The target is a nucleotidyltransferase domain-containing protein from a Planctomycetota bacterium.

Target sequence: MNERSLRAIARKYRLDAVVLFGSRARGDAKPGSDFDVCVSAPRLRGNEAELAGDLIETLGEDVDLCLLERIGPSLLLSVALEGKLLWGRRDRFDRMRLSALRQWQDSRKYVEAVSAYLDRNAG

Starting nanobody, numbered sequentially along its chain: QVQLVESGGGLVQPGGSLRLSCAASGFTISNRAVSWVRQAPGEGFEWVSSIFPDGTVLDGDSAKGRFTTSRDDAKNTLYLQMSNLQPEDTGVYYCATVSYSKRSGMRFSWGQGTQVTVSS

Predicted structure:
Amino acid sequence: MNERSLRAIARKYRLDAVVLFGSRARGDAKPGSDFDVCVSAPRLRGNEAELAGDLIETLGEDVDLCLLERIGPSLLLSVALEGKLLWGRRDRFDRMRLSALRQWQDSRKYVEAVSAYLDRNAG
Amino acid sequence: QVQLVESGGGLVQPGGSLRLSCAASGFTISNRAVSWVRQAPGEGFEWVSSIFPDGTVLDGDSAKGRFTTSRDDAKNTLYLQMSNLQPEDTGVYYCATVSYSKRSGMRFSWGQGTQVTVSS
């Protein structure tokens, strides 16, 4: 992966952050797996396909692209917990992480998931 | 097969200290975020803290200034050092990790928890 190419892409599209998540961030990806990439792109105007294409060219594999400004709470939590910041300010990324964790704490789906897990393992 | 096993809970007096441990297996603890979460009797779950692969620690409101989260990569173990414990800290403490894949979505793994009781 080329940091200069990522910086150039971030400048071209005025990205605030580029975050890798999923199996490649965890280190358990199989060869040929897509890159799961989430970007903060508040100034992106209809050129998502061009951005994805530039990322594919830089990363060498297909890219599943999402925008931090558009994803729901579950995916945001995954990005916050698994994400590796490839480009952007660390302090802003950490504030995003904190916000995602606080939203998760307030979620009723969390309570339901733990209850189901405990019931299955009570045995 | 990811497993998380919490230990180190017990009965302490107000103002006391405890160190909780979370032994991880089935993954390398430095490769994923691992979190401490707690549940007080009759209440919902509260996020306490998370440690990330890069060593960053983020604390929830209850942990700031009193709890310290760390990990020992050689032992594949997460720690929560709690100090100045109060009755409000009573509850079951769990460690948890999450992974995402497009096919499976977000998947949680939890330990069985360790009981912390703060009482005179």

All structures and binding outcomes here are computed predictions, not experimental measurements.

## Mutant 1: Y100F

Would you keep Y100F or drop it? Either way; predicted binding hardly shifts, and the starting design stays.

In CDR3, both rings rest against the target's Phe21, Leu75 and Ser78, and the backbone hydrogen bonds to target Arg26 and Glu82 persist. The tyrosine hydroxyl appears dispensable.

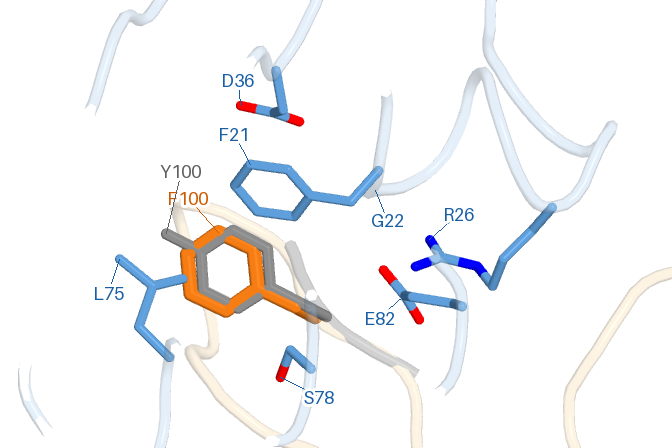
Y100F near target Phe21, Leu75 and Ser78, with the old side chain gray, the new one orange and target residues blue. The close-ups each come from a single predicted structure, whose polar contacts are dashed; the description keeps to bonds found in a majority of the models.

## Mutant 2: S50T and L58F

Would S50T with L58F bind less well than the best design so far? No, it is predicted to bind about as well, and the design stays unchanged.

In CDR2, Thr50 makes firmer contact with target Leu101, while Phe58 adds target Asp94 and Leu101 to leucine's partners, Arg97 and Leu98. Losses elsewhere, including binder Trp47's hydrogen bond to target Gln105, may offset these gains.

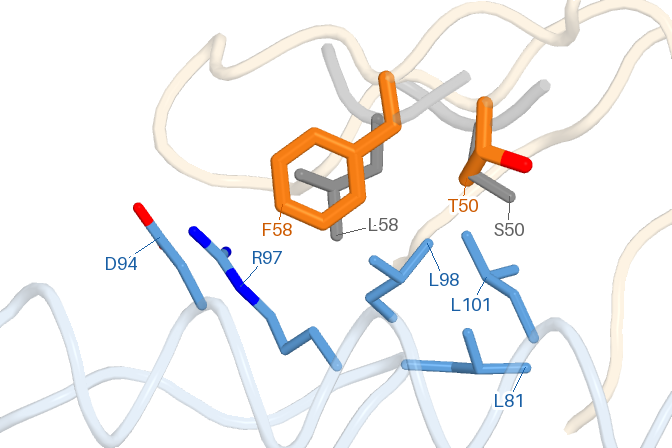
S50T and L58F beside target Asp94, Arg97, Leu98 and Leu101.

## Mutant 3: R32Y and S99I

How do R32Y and S99I affect binding strength? Predicted strength decreases.

Arg32 in CDR1 and Ser99 in CDR3 both originally contact target Arg26. Tyrosine removes a close pairing of positive charges and isoleucine adds bulk, but the mutant cannot be placed reliably, so the cause is unclear.

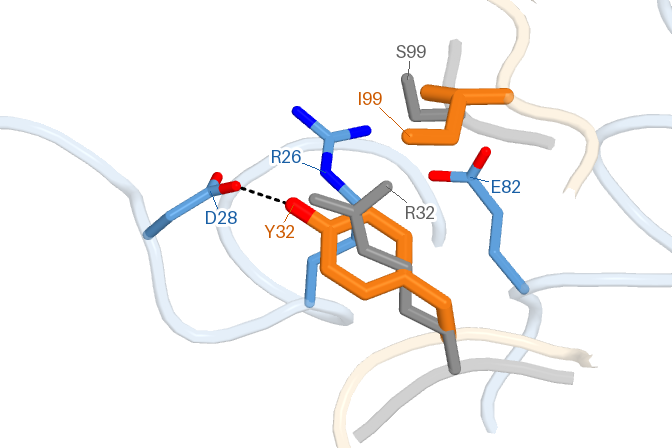
R32Y and S99I near target Arg26, Asp28 and Glu82.

## Mutant 4: R32V

Would you keep R32V or drop it? Drop it; predicted binding suffers.

Valine's contacts are uncertain. Despite lying near the like charge of target Arg26, the binder's long, polar Arg32 seems to supply something a short hydrophobic residue cannot.

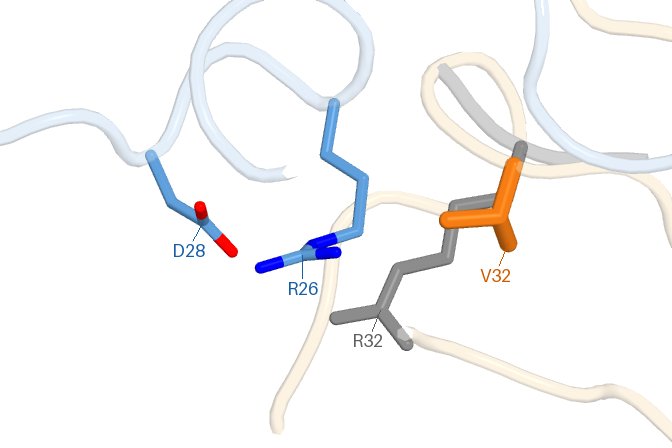
R32V beside target Arg26 and Asp28.

## Mutant 5: L58E

Would L58E bind less well than the best design so far? Yes, it is predicted to bind less well.

Binder Leu58 lies against target Arg97 and Leu98. Glutamate could in principle pair with that arginine, but no dependable binding arrangement emerges. Since phenylalanine is tolerated in mutant 2, this position probably prefers a nonpolar side chain.

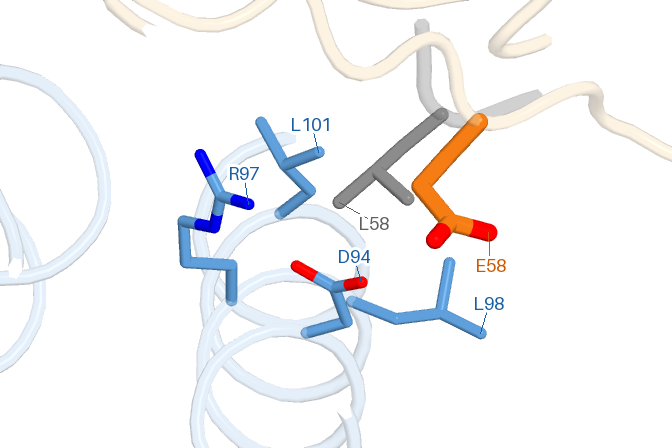
L58E near target Asp94, Arg97 and Leu98.

## Mutant 6: S35G and F52L

What do S35G and F52L do to binding strength? Predicted strength falls sharply.

Ser35 in CDR1 has no consistent target contact, whereas Phe52 in CDR2 meets target Leu81 and Arg97. The new contacts are unresolved. Losing the ring may cost contact surface, and glycine may loosen the binder, but their effects cannot be separated.

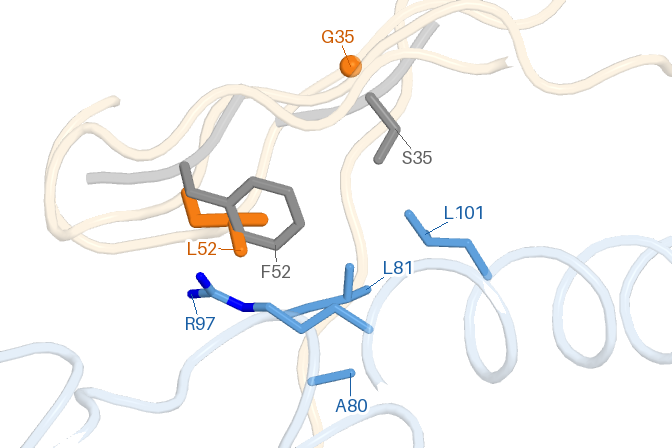
S35G and F52L with target Leu81, Arg97 and Leu101.

## Mutant 7: A33K and F52Y

Would you keep the mutant with A33K and F52Y? Drop it; predicted binding suffers badly.

Ala33 in CDR1 shares target Leu81 with binder Phe52. A long, charged lysine or an added hydroxyl could disturb this hydrophobic contact, though there is no trustworthy model of the complex to check.

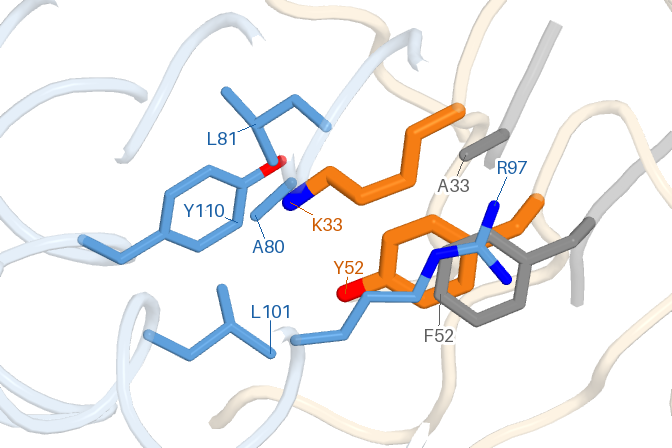
A33K and F52Y with target Ala80, Leu81 and Arg97.

## Mutant 8: S99L

Would S99L bind less well than the best design so far? Yes, weaker binding is predicted.

The binder's small, polar Ser99 sits against target Arg26. Leucine's placement is uncertain, but the result suggests, in keeping with mutant 3, that bulk fits poorly here.

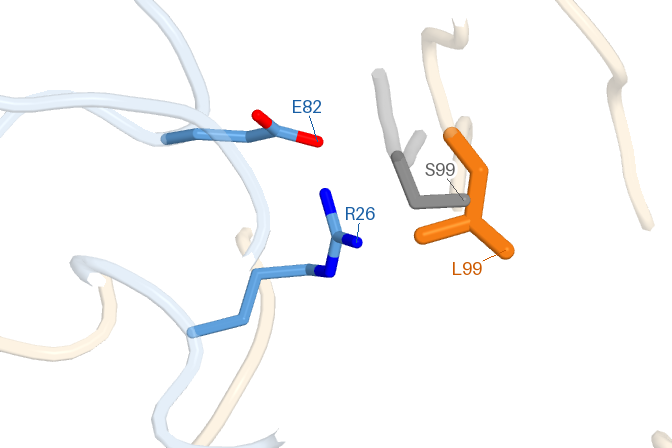
S99L near target Arg26 and Glu82.

## Mutant 9: S99H and K102R

What is the impact of S99H with K102R? Predicted binding strength decreases.

In CDR3, Ser99 contacts target Arg26, and Lys102 forms a salt bridge with target Asp64. Arginine preserves the charge, so enlarging residue 99 is again a plausible cause. With two substitutions and no reliable geometry, K102R cannot be cleared.

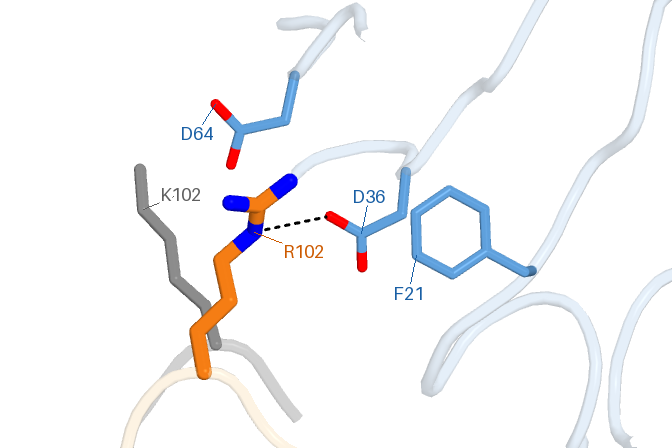
K102R near target Phe21, Asp36 and Asp64.

## Mutant 10: N31Y and A33I

Would you keep N31Y with A33I or drop the pair? Drop it; predicted binding suffers.

In CDR1, Asn31 only grazes target Ala25 and Arg26, while Ala33 contacts target Leu81. Both replacements are larger and might crowd the interface, although their positions cannot be established.

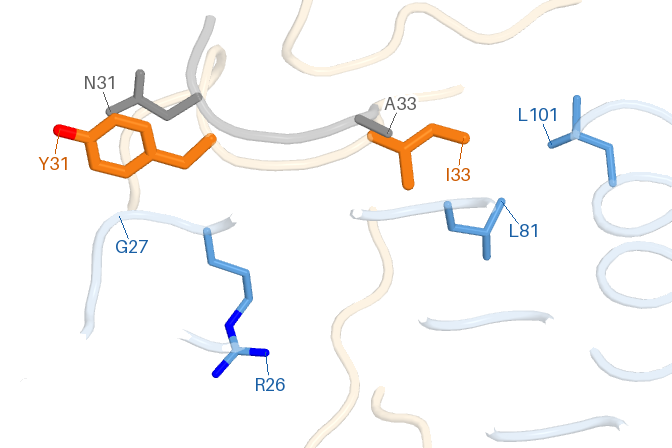
N31Y and A33I with target Arg26, Gly27 and Leu81.

## Mutant 11: M106S

Would M106S bind less well than the best design so far? No, it is predicted to bind far better, and it is carried forward.

Met106 in CDR3 rests against target Ser74 and Leu77. Serine instead hydrogen-bonds to the target's Ser74 backbone and to Ser78, suggesting that a small hydroxyl side chain suits this polar spot on the helix. Elsewhere, binder Ser35 and Trp47 gain contact with target Trp104, while binder Asp54 loses its salt bridge to target Arg97.

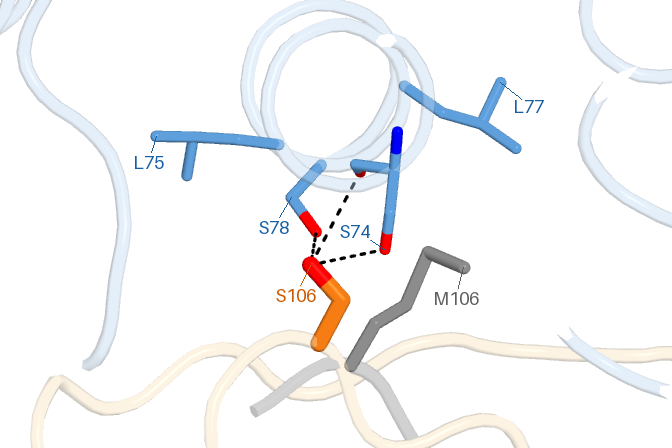
M106S beside target Ser74, Leu77 and Ser78.

## Mutant 12: F52A

How does adding F52A affect binding strength? Predicted strength decreases, so binder Phe52 stays.

Alanine scarcely reaches target Leu81 and Arg97, both of which the ring contacts. Binder Asp54 regains its salt bridge to Arg97, but apparently this cannot make up for the missing aromatic surface.

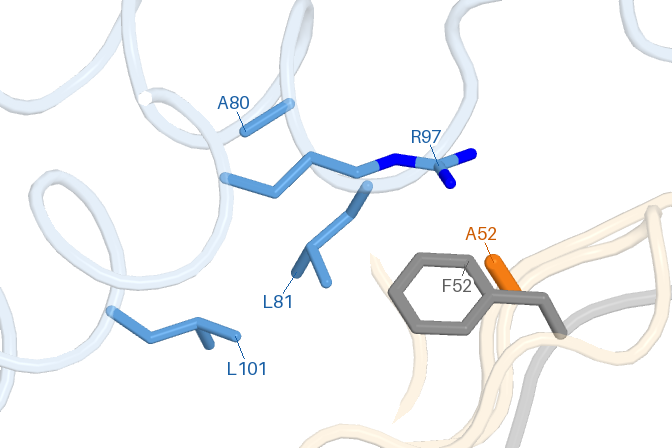
F52A near target Leu81 and Arg97.

## Mutant 13: P53H and V98L

Would you keep P53H with V98L or drop the pair? Keep it; predicted binding improves, and both join M106S in the best design so far.

In CDR2, Pro53 has no stable partner, whereas histidine hydrogen-bonds to the target's Gly83 backbone and touches its Lys84. In CDR3, Leu98 retains valine's contacts with target Ser78, Leu81 and Glu82 and also reaches Leu77. The salt bridge from binder Asp54 to target Arg97 returns. Either substitution, or both, could account for the gain.

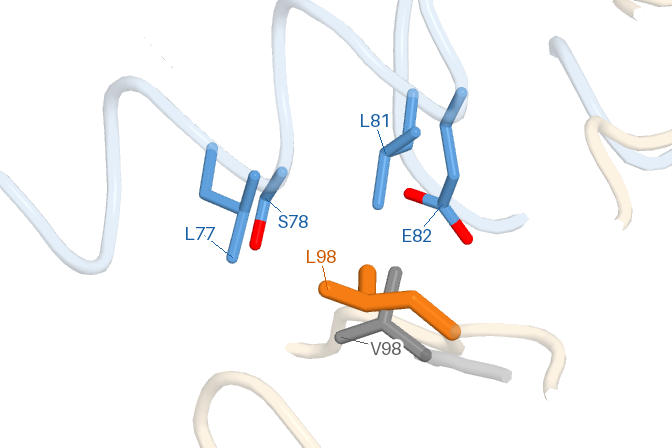
V98L beside target Leu77, Ser78, Leu81 and Glu82.

## Mutant 14: D54Y and K102H

Would D54Y with K102H bind less well than the best design so far? Yes, weaker binding is predicted.

Binder Tyr54 trades aspartate's salt bridges with target Arg90 and Arg97 for hydrogen bonds to those residues and Asp94. Binder His102 touches target Asp64 but lacks lysine's salt bridge. Complementary charge seems to matter at one or both sites.

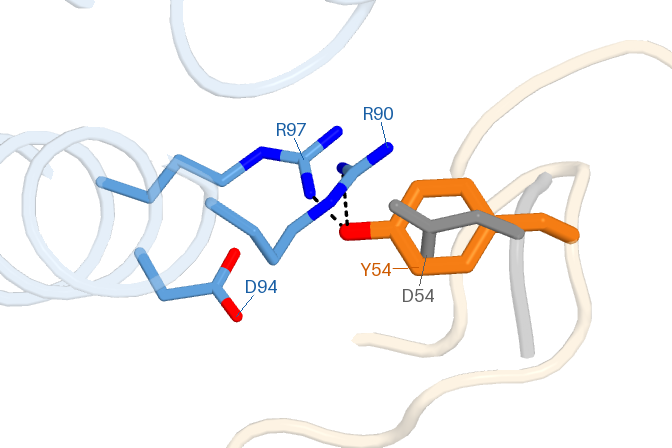
D54Y near target Arg90, Asp94 and Arg97.

## Mutant 15: D59S and L98F

What do D59S and L98F do to binding strength? Predicted strength drops steeply.

Residue 59 in CDR2 only brushes target Leu98, before and after. Binder Phe98 keeps leucine's partners, but binder Ser106 loses its hydrogen bond to the target's Ser74 backbone, and binder Tyr100 loses contact with target Asp36. The larger ring may displace CDR3, though D59S could contribute.

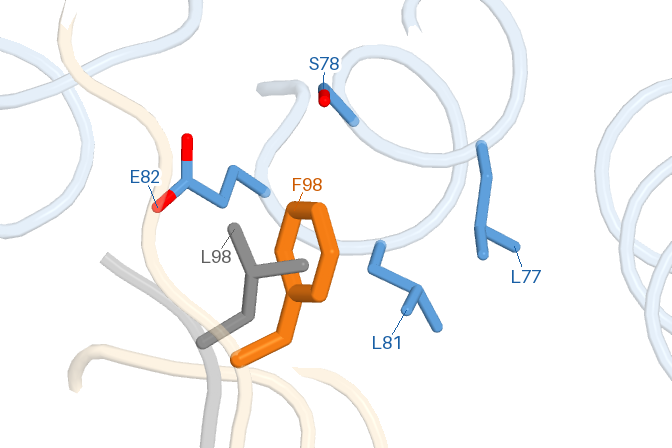
L98F beside target Leu77, Ser78, Leu81 and Glu82.

## Mutant 16: F52Y and Y100K

Would you keep the mutant with F52Y and Y100K? Drop it; predicted binding suffers greatly.

Binder Lys100 only skims target Arg26, giving up tyrosine's backbone hydrogen bonds and its contacts with target Phe21, Asp36, Leu75 and Ser78. Binder Tyr52 keeps the ring's contacts and hydrogen-bonds to the target's Ala80 backbone, but neighboring His53 and Asp54 lose their bonds to target Gly83 and Arg97, respectively. Losing the ring at 100 is a likely cause, although F52Y is never tested alone.

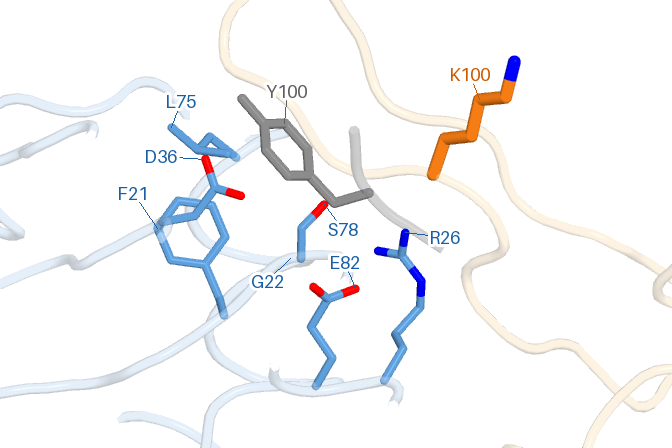
Y100K with target Phe21, Arg26, Asp36, Leu75 and Ser78.

## What this target wants

The best design overall carries P53H, V98L and M106S. It is predicted to bind far better than the starting nanobody, with a confidently modelled interface.

Final sequence: QVQLVESGGGLVQPGGSLRLSCAASGFTISNRAVSWVRQAPGEGFEWVSSIFHDGTVLDGDSAKGRFTTSRDDAKNTLYLQMSNLQPEDTGVYYCATLSYSKRSGSRFSWGQGTQVTVSS

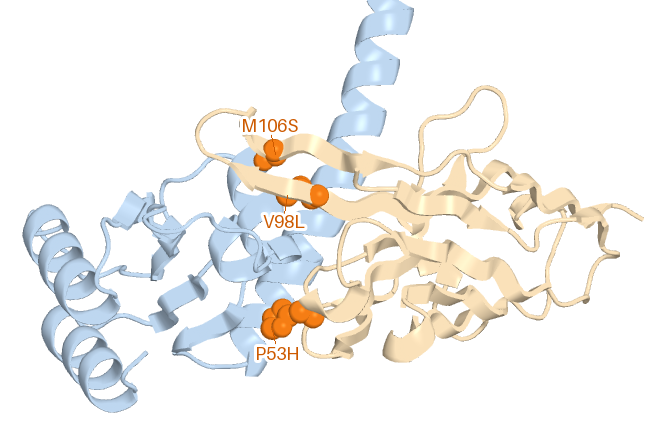
The final complex, with the target pale blue, the binder pale orange and the side chains changed by P53H, V98L and M106S as orange spheres.

The predictions favor hydrophobic cover for target Leu81: binder Ala33, a phenyl ring at 52 and leucine at 98. They also favor an aromatic residue at binder position 100, a nonpolar one at 58, and serine at 106 to hydrogen-bond with target Ser74 and Ser78. Binder His53 adds a bond to the target backbone, while the unvaried Trp47, Phe108 and Trp110 lie along the target helix bearing Leu101 and Trp104.

The favored design also keeps binder Asp54 opposite target Arg90 and Arg97, and binder Lys102 opposite target Asp64. Binder Arg32 forms a salt bridge with target Asp28 in the final model, which may explain why its replacements fare poorly.

The predictions argue against enlarging binder residue 99, removing the ring at 52, replacing Arg32 or putting glutamate at 58. On the weaker evidence of paired substitutions, they also discourage bulk at 33, phenylalanine at 98, lysine at 100 and giving up the salt bridges at 54 and 102.